Substitutions in a minibinder directed at acyl carrier protein

The target is acyl carrier protein from Gammaproteobacteria.

Target sequence: MLAQETVLDKLREWMEELFEIAPEEVQLESNLASDLDVDSIDAIDLVVKIKELTGKQVNPEDFKNVRTVQDVVVVIQNMSAA

Starting binder sequence: SEDLELFRIAKKMSMEELIEIYFYDMNNLSDEDKKKAQDIFDRLPEIKRMVRRAKREGDFALYNYLN

The two are predicted to dock like this:
């Protein structure tokens, strides 16, 4: 299982690359939609990155309740452990 | 335009729904239909980048038009 800080650092890189979001804005408690303006369309780009990192098939149900950066970190940690 | 209508529809969909379409529903399509669907999904993020740029630059007319 990848460490939470390692996953968060990856997300910061992706958020800057994909969405031009400053890394310091990306904190565990950040709300994807209201704080970062990341919506469902942006999730497609994120999921591609997650699949590349984990090498695992993405399950849409894992994203049903994703709202915060921490929620994404948990999805990635769970996928990397399986 | 058709692209803007699709963008506005997709914005109302959940992450789960779009991920299901992209990774599962498209796999059930013919090669021709899969390519067409892929082209549509490629254009949606491009429109979103325009929205971000409009917001960043304070182009409220463009921002409101796209949303």
């Amino acid at each position: 299982m990848l460490a939470q800080e390692t996953v968060l650092d990856k997300l910061r890189e992706w958020m800057e690359e994909l969405f031009e979001i400053a890394p310091e804005e990306v904190q565990l408690e950040s709300n994807l939609a209201s704080d970062l303006d990341v919506d469902s369309i942006d999730a497609i780009d994120l999921v591609v990155k997650i699949k590349e990192l984990t090498g695992k098939q993405v399950n849409p149900e894992d994203f049903k309740n994703v709202r915060t950066v921490q929620d994404v970190v948990v999805v990635i940690q769970n996928m990397s452990a399986a | 335009s058709e692209d803007l209508e699709l963008f506005r529809i997709a914005k109302k969909m959940s992450m789960e729904e779009l991920i299901e379409i992209y990774f599962y529903d498209m796999n059930n399509l013919s090669d021709e239909d899969k390519k067409k669907a892929q082209d549509i999904f490629d254009r949606l993020p491009e429109i979103k980048r325009m929205v971000r740029r409009a917001k960043r630059e304070g182009d409220f007319a463009l921002y409101n038009y796209l949303n």

All structures and all effects of substitution described here are computed predictions, not measurements.

1. The first mutant combines p.Met15Ile, p.Glu16Asn, p.Phe41Tyr and p.Arg52Asn, and it scores far below the starting design, which remains the incumbent. Originally, binder Met15 lies against target Ser40, Ala43 and Phe63, binder Glu16 against target Pro60, Glu61 and Lys64, and binder Arg52 forms a salt bridge with target Asp42. Binder Phe41 only grazes the target. The mutant cannot be placed reliably, so its contacts are unknown, and no single substitution can be blamed.

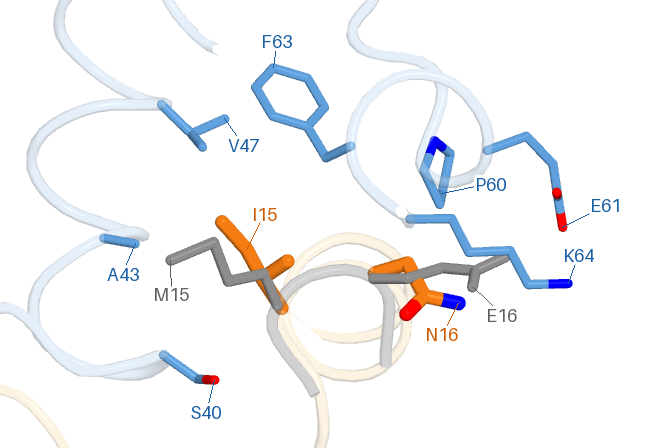
The substitutions p.Met15Ile and p.Glu16Asn, with old side chains in gray, new ones in orange, and target residues including Ser40, Pro60 and Phe63 in blue. In every panel, a dashed line is a polar contact in that particular model; only those that persist from model to model count as bonds in the text.

2. With p.Arg52Lys alone, predicted affinity falls, and arginine is retained. Binder Arg52 rests on target Phe19, hydrogen bonds to the backbone of Asp37 and pairs with Asp42. Lysine engages only Asp37, and the salt bridge from binder Arg56 to target Glu20 also disappears. Since the charge is unchanged, the loss probably reflects arginine's broad guanidinium group, which can serve several partners at once.

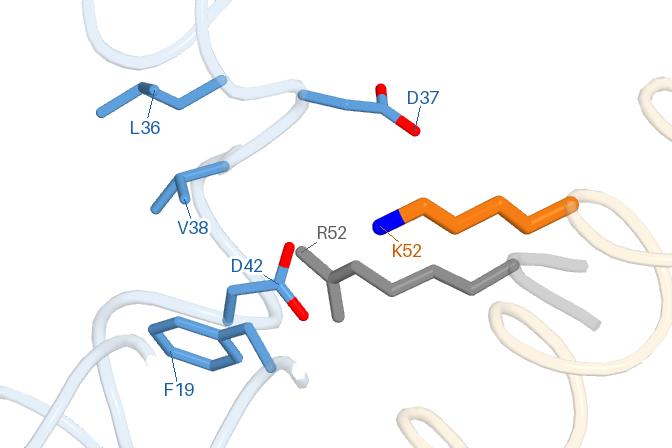
The p.Arg52Lys site with target Phe19, Asp37 and Asp42.

3. The substitution p.Glu20Ser leaves predicted affinity about the same and is not adopted. Serine touches target Pro60, as glutamate does, which suggests that neither length nor negative charge matters much at binder position 20.

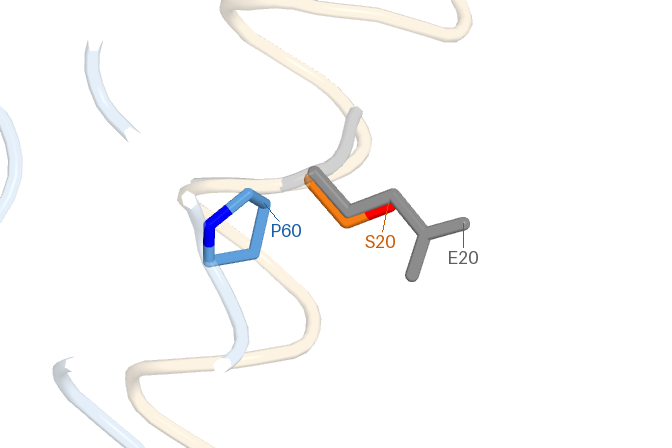
The p.Glu20Ser site beside target Pro60.

4. A mutant carrying p.Phe7Tyr, p.Ala10Glu, p.Tyr24Ala and p.Arg52Asn is expected to be a much weaker binder, and the incumbent stands. Before the change, binder Phe7 and Ala10 meet target Ile41, while binder Tyr24 touches target Gln57 and Pro60 and hydrogen bonds to the Val58 backbone. No dependable arrangement emerges for the mutant complex. Placing a charge beside Ile41, removing the Tyr24 ring and giving up the Arg52 network could each contribute.

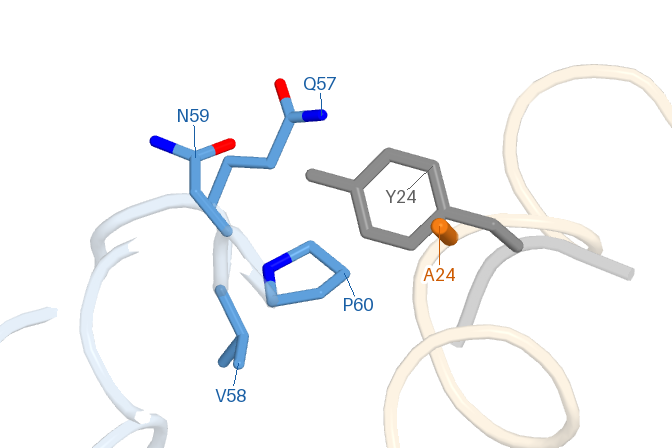
The p.Tyr24Ala site with target Gln57, Val58, Asn59 and Pro60.

5. The single substitution p.Phe23Gln is predicted to stabilize the complex, and this mutant becomes the incumbent. Binder Phe23 leans on target Val47, whereas glutamine lies along target Gln57 and hydrogen bonds to the backbone of Val58. The neighbors adjust: binder Tyr24 gives up its contacts, including its own bond to Val58, binder Asn27 gains a hydrogen bond to target Gln57, and binder Ile19 reaches target Ala43. The benefit may come from the new polar contacts or from a better fit of the helix once the bulky ring is gone.

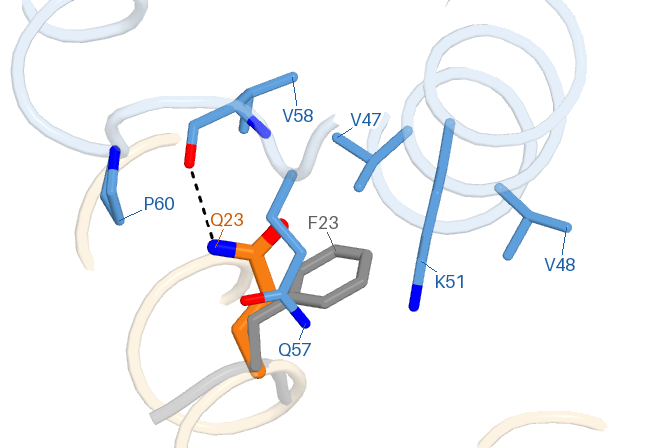
The p.Phe23Gln site with target residues including Val47, Gln57 and Val58.

6. Predicted affinity rises with p.Lys11Arg and p.Pro45Leu, and both are carried forward. Binder Lys11 hardly reaches the target, but arginine forms a salt bridge with target Asp39. Binder Leu45 touches target Ile41 and Asp45, just as proline does, and binder Lys48 settles against target Asp39. Leucine may suit the third helix better while preserving a nonpolar contact, although the pair does not reveal which substitution matters.

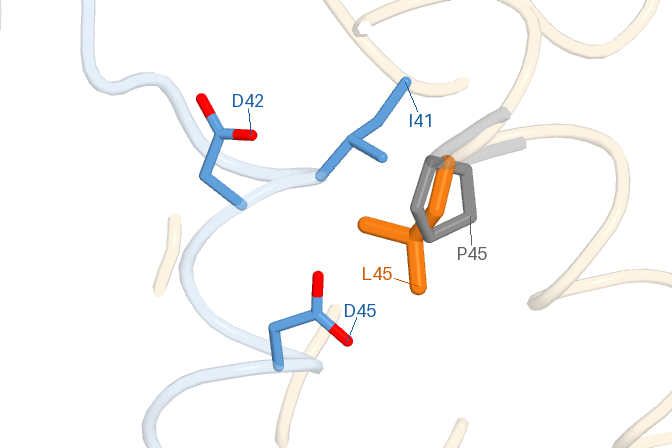
The p.Pro45Leu site with target Ile41, Asp42 and Asp45.

7. The combination of p.Phe7Tyr, p.Glu20Gly, p.Asp31Gly and p.Glu32Lys scores above the incumbent and replaces it. Binder Tyr7 keeps the contact with target Ile41, binder Gly20 nearly loses touch with target Pro60, and binder positions 31 and 32 have no consistent target partner before or after. Elsewhere, binder Lys55 gains a salt bridge to target Asp37 and binder Arg56 a hydrogen bond to the target Phe19 backbone, while binder Arg11 loses its bridge. Removing three acidic side chains may favor association with this acidic surface, but the credit cannot be divided.

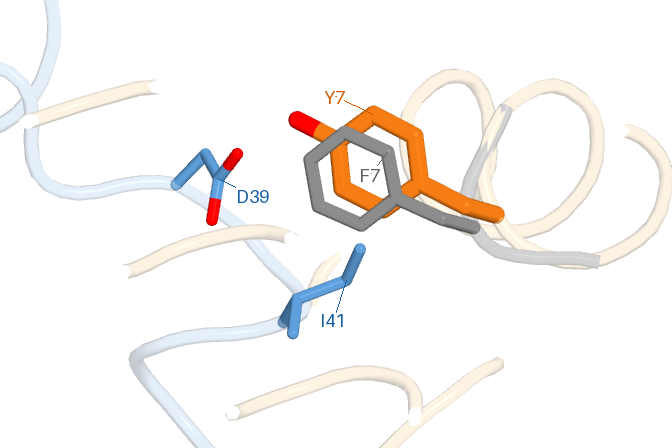
The p.Phe7Tyr site with target Asp39 and Ile41.

8. Together, p.Leu18Lys, p.Ile19Val, p.Tyr22Phe and p.Lys55Ile lower predicted affinity sharply, and none is kept. Lysine at binder position 18 loses leucine's contact with target Ile41 and brings a charge next to target Ile44. The shorter binder Val19 no longer reaches target Ala43 or Phe63, and binder Ile55 cannot pair with target Asp37. Binder Phe22 preserves tyrosine's contacts. A poorer hydrophobic center is a plausible cause, perhaps compounded by the missing salt bridge.

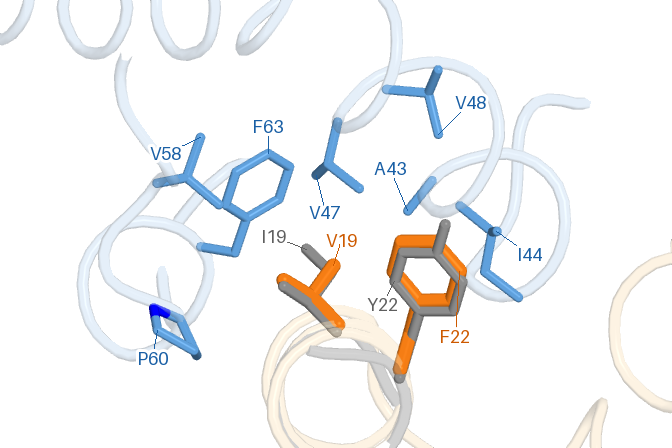
The p.Ile19Val and p.Tyr22Phe sites with target residues including Ala43, Ile44, Val47 and Phe63.

9. The p.Gln23Ile mutant scores about level with the incumbent, so glutamine stays. Binder Ile23 touches target Gln57 and Pro60, but its side chain cannot hydrogen bond to the Val58 backbone. That bond therefore seems replaceable by nonpolar contact, and the gain in mutant 5 may owe more to removing phenylalanine than to adding an amide.

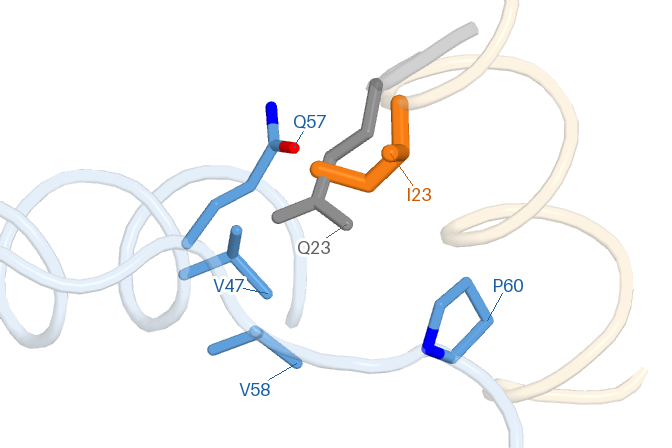
The p.Gln23Ile site with target Val47, Gln57, Val58 and Pro60.

10. The reversion p.Gly20Glu makes no appreciable difference to predicted affinity, and the incumbent keeps glycine. Glutamate restores fuller contact with target Pro60 without evident benefit. Read alongside mutant 3, this marks binder position 20 as tolerant and suggests that the gain in mutant 7 arises among its other three substitutions.

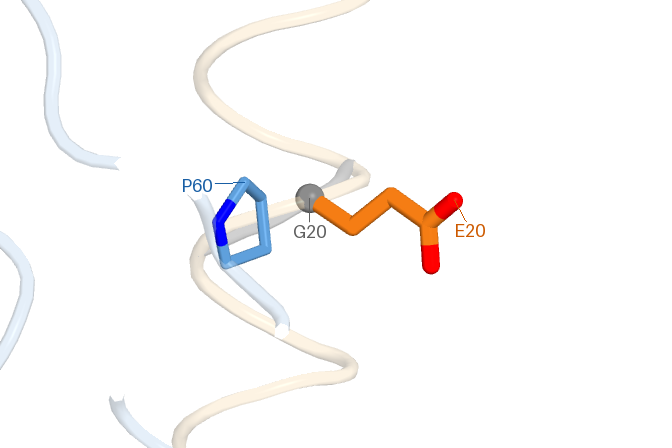
The p.Gly20Glu site beside target Pro60.

11. The set p.Glu16Asp, p.Leu18Pro, p.Tyr22Met and p.Leu45Glu is predicted to destabilize the complex severely and is discarded. In the incumbent, binder Leu18, Tyr22 and Leu45 between them cover target Ile41, Ile44, Val47 and Val48. The mutant yields no trustworthy model of the complex, so any explanation rests on general chemistry. Proline may distort the binder's second helix, and glutamate at position 45 would put a negative charge near target Asp45.

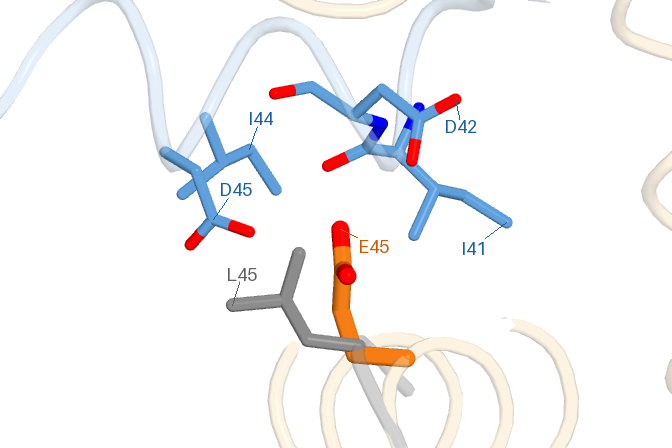
The p.Leu45Glu site with target Ile41, Asp42, Ile44 and Asp45.

12. For p.Glu16Lys with p.Phe41Leu, predicted affinity is lower, and the incumbent is unchanged. Binder Lys16 turns a close approach of like charges into a salt bridge with target Glu61, and binder Leu41 meets target Ile44 more fully than phenylalanine does. However, binder Met15, Ile19 and Tyr22 lose contact with target Asp39, Ala43 and Val47, respectively. Two locally attractive changes thus appear to be outweighed by poorer seating of the second helix, though either could be responsible.

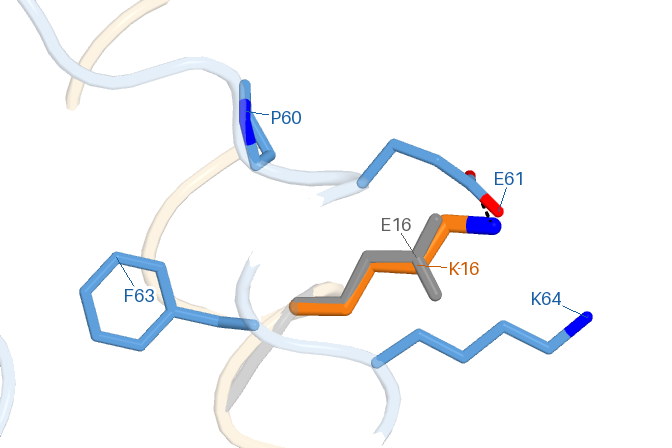
The p.Glu16Lys site with target Pro60, Glu61, Phe63 and Lys64.

13. The mutant with p.Asn27His and p.Leu45Phe scores below the incumbent and is set aside. Binder His27 only brushes target Gln57, losing asparagine's hydrogen bond. Binder Phe45 retains target Ile41 but exchanges Asp45 for Ile44, and binder Tyr22 parts from target Val47. The lost bond, the larger ring or both may account for the decline.

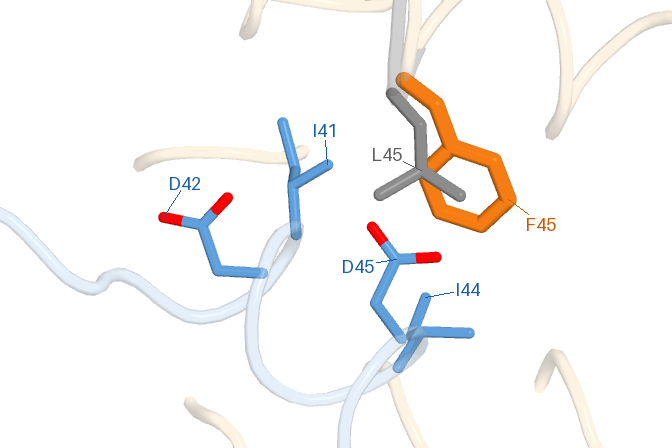
The p.Leu45Phe site with target Ile41, Asp42, Ile44 and Asp45.

14. On its own, p.Leu45His is expected to give a weaker binder, so leucine remains. Histidine hydrogen bonds to target Asp45 but abandons leucine's contact with target Ile41. Binder Ile19 and Tyr22 also lose target Ala43 and Val47, respectively. This isolated change suggests that a nonpolar fit at position 45 is worth more than an added hydrogen bond.

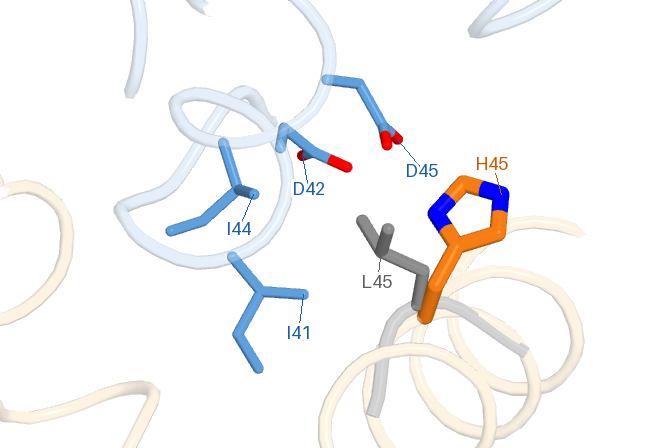
The p.Leu45His site with target Ile41, Asp42, Ile44 and Asp45.

15. Predicted affinity falls with p.Lys48Tyr, which is not carried forward. Binder Lys48 forms salt bridges with target Asp39 and Asp42 and hydrogen bonds to the Asp37 backbone. Tyrosine keeps the backbone bond and touches all three aspartates as well as Ile41, but it is uncharged. Binder Tyr7 and Ala10 also lose hold of target Ile41. Positive charge at this spot seems important, and a renewed bridge from binder Arg11 to target Asp39 does not make up the deficit.

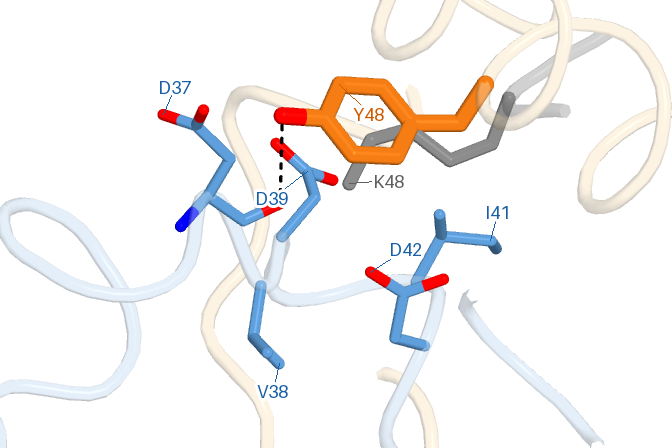
The p.Lys48Tyr site with target Asp37, Asp39, Ile41 and Asp42.

16. A mutant bearing p.Arg11Lys, p.Gly20Ser, p.Asn27Asp and p.Leu45Pro has lower predicted affinity and does not displace the incumbent. Local contacts explain little: binder Lys11 stays marginal, Ser20 touches target Pro60, Asp27 still bonds to target Gln57, and Pro45 keeps leucine's partners. Farther along the third helix, binder Lys55 loses its bridge to target Asp37, and binder Arg56 its bond to target Phe19. Proline might shift that helix, but its effect is not isolated here.

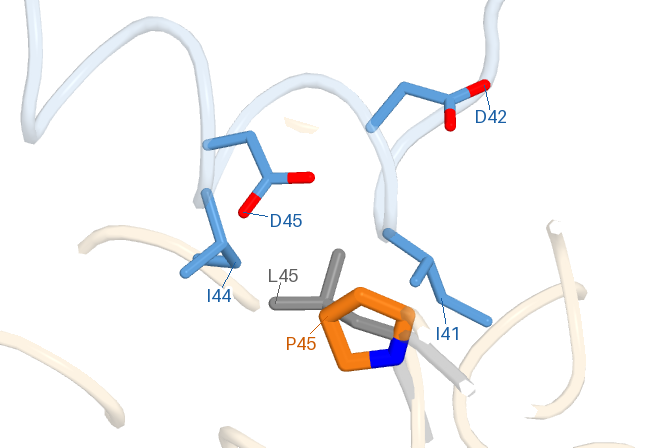
The p.Leu45Pro site with target Ile41, Asp42, Ile44 and Asp45.

17. With p.Tyr7Ile, p.Glu16Trp, p.Leu45Tyr and p.Lys48Asn, the mutant scores far below the incumbent and is dropped. Binder Asn48 offers target Asp39 and Asp42 hydrogen bonds in place of salt bridges. Binder Tyr45 leaves target Ile41 and bonds to the backbone of target Leu18, while binder Ile7 maintains its contact with Ile41. Binder Trp16 loses target Pro60, and binder Met15, Ile19 and Tyr22 each shed a nonpolar contact. Losses in both charge pairing and packing probably contribute.

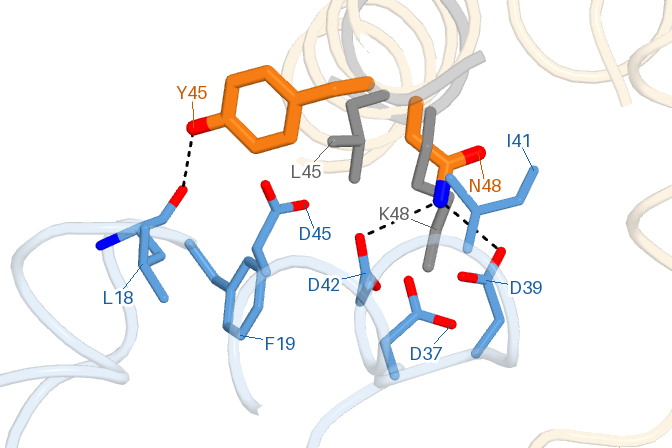
The p.Lys48Asn and p.Leu45Tyr sites with target residues including Leu18, Asp39, Ile41, Asp42 and Asp45.

18. Predicted affinity is essentially unchanged by p.Phe41Tyr, and phenylalanine is retained. Binder Tyr41 rests against target Ile44, which phenylalanine only skims, yet the closer contact brings no clear advantage. Although the background differs, this suggests that the large loss in mutant 1 stems from its other substitutions.

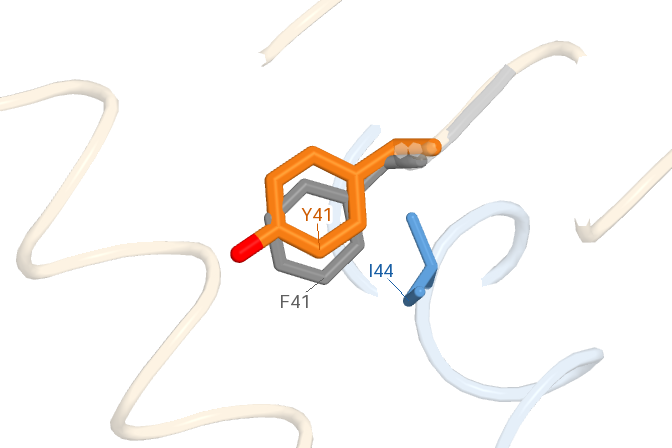
The p.Phe41Tyr site beside target Ile44.

The best design overall is mutant 7, which is expected to be a much stronger binder than the starting design and has a confidently modelled interface. It carries p.Phe7Tyr, p.Lys11Arg, p.Glu20Gly, p.Phe23Gln, p.Asp31Gly, p.Glu32Lys and p.Pro45Leu.

Final binder sequence: SEDLELYRIARKMSMEELIGIYQYDMNNLSGKDKKKAQDIFDRLLEIKRMVRRAKREGDFALYNYLN

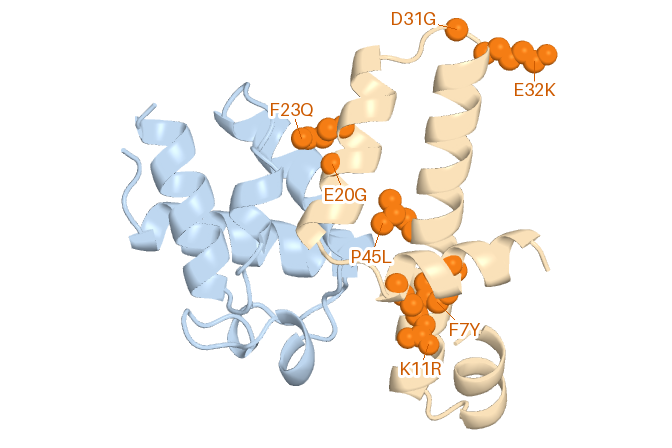
The whole final complex, with the target in pale blue, the binder in pale orange and the side chains that differ from the start as orange spheres.

For this target, the predictions favor a hydrophobic center flanked by positive charge. Binder Met15, Leu18, Ile19 and Tyr22 supply large, mostly nonpolar side chains to the patch formed by target Ile41, Ala43, Ile44, Val47, Val48 and Phe63, although these binder positions are varied only in combinations. Binder Tyr7, Ala10 and Leu45 gather around target Ile41, with leucine the preferred residue at position 45. Target Asp37, Asp39 and Asp42 are best met by binder Lys48 and Arg52, supported by Lys55 and by Arg56, which pairs with target Glu20. Near target Gln57, glutamine or isoleucine serves at binder position 23, and binder Asn27 adds a hydrogen bond. Binder position 20 accepts glutamate, serine or glycine, and position 41 accepts phenylalanine or tyrosine.

The predictions disfavor phenylalanine at binder position 23, histidine at 45, loss of the charge at 48 and even the conservative change to lysine at 52. With less certainty, they argue against charge or proline at 18 and aromatic or acidic residues at 45. They also caution against accepting a new salt bridge or hydrogen bond when it loosens the nonpolar contacts of the binder's second helix.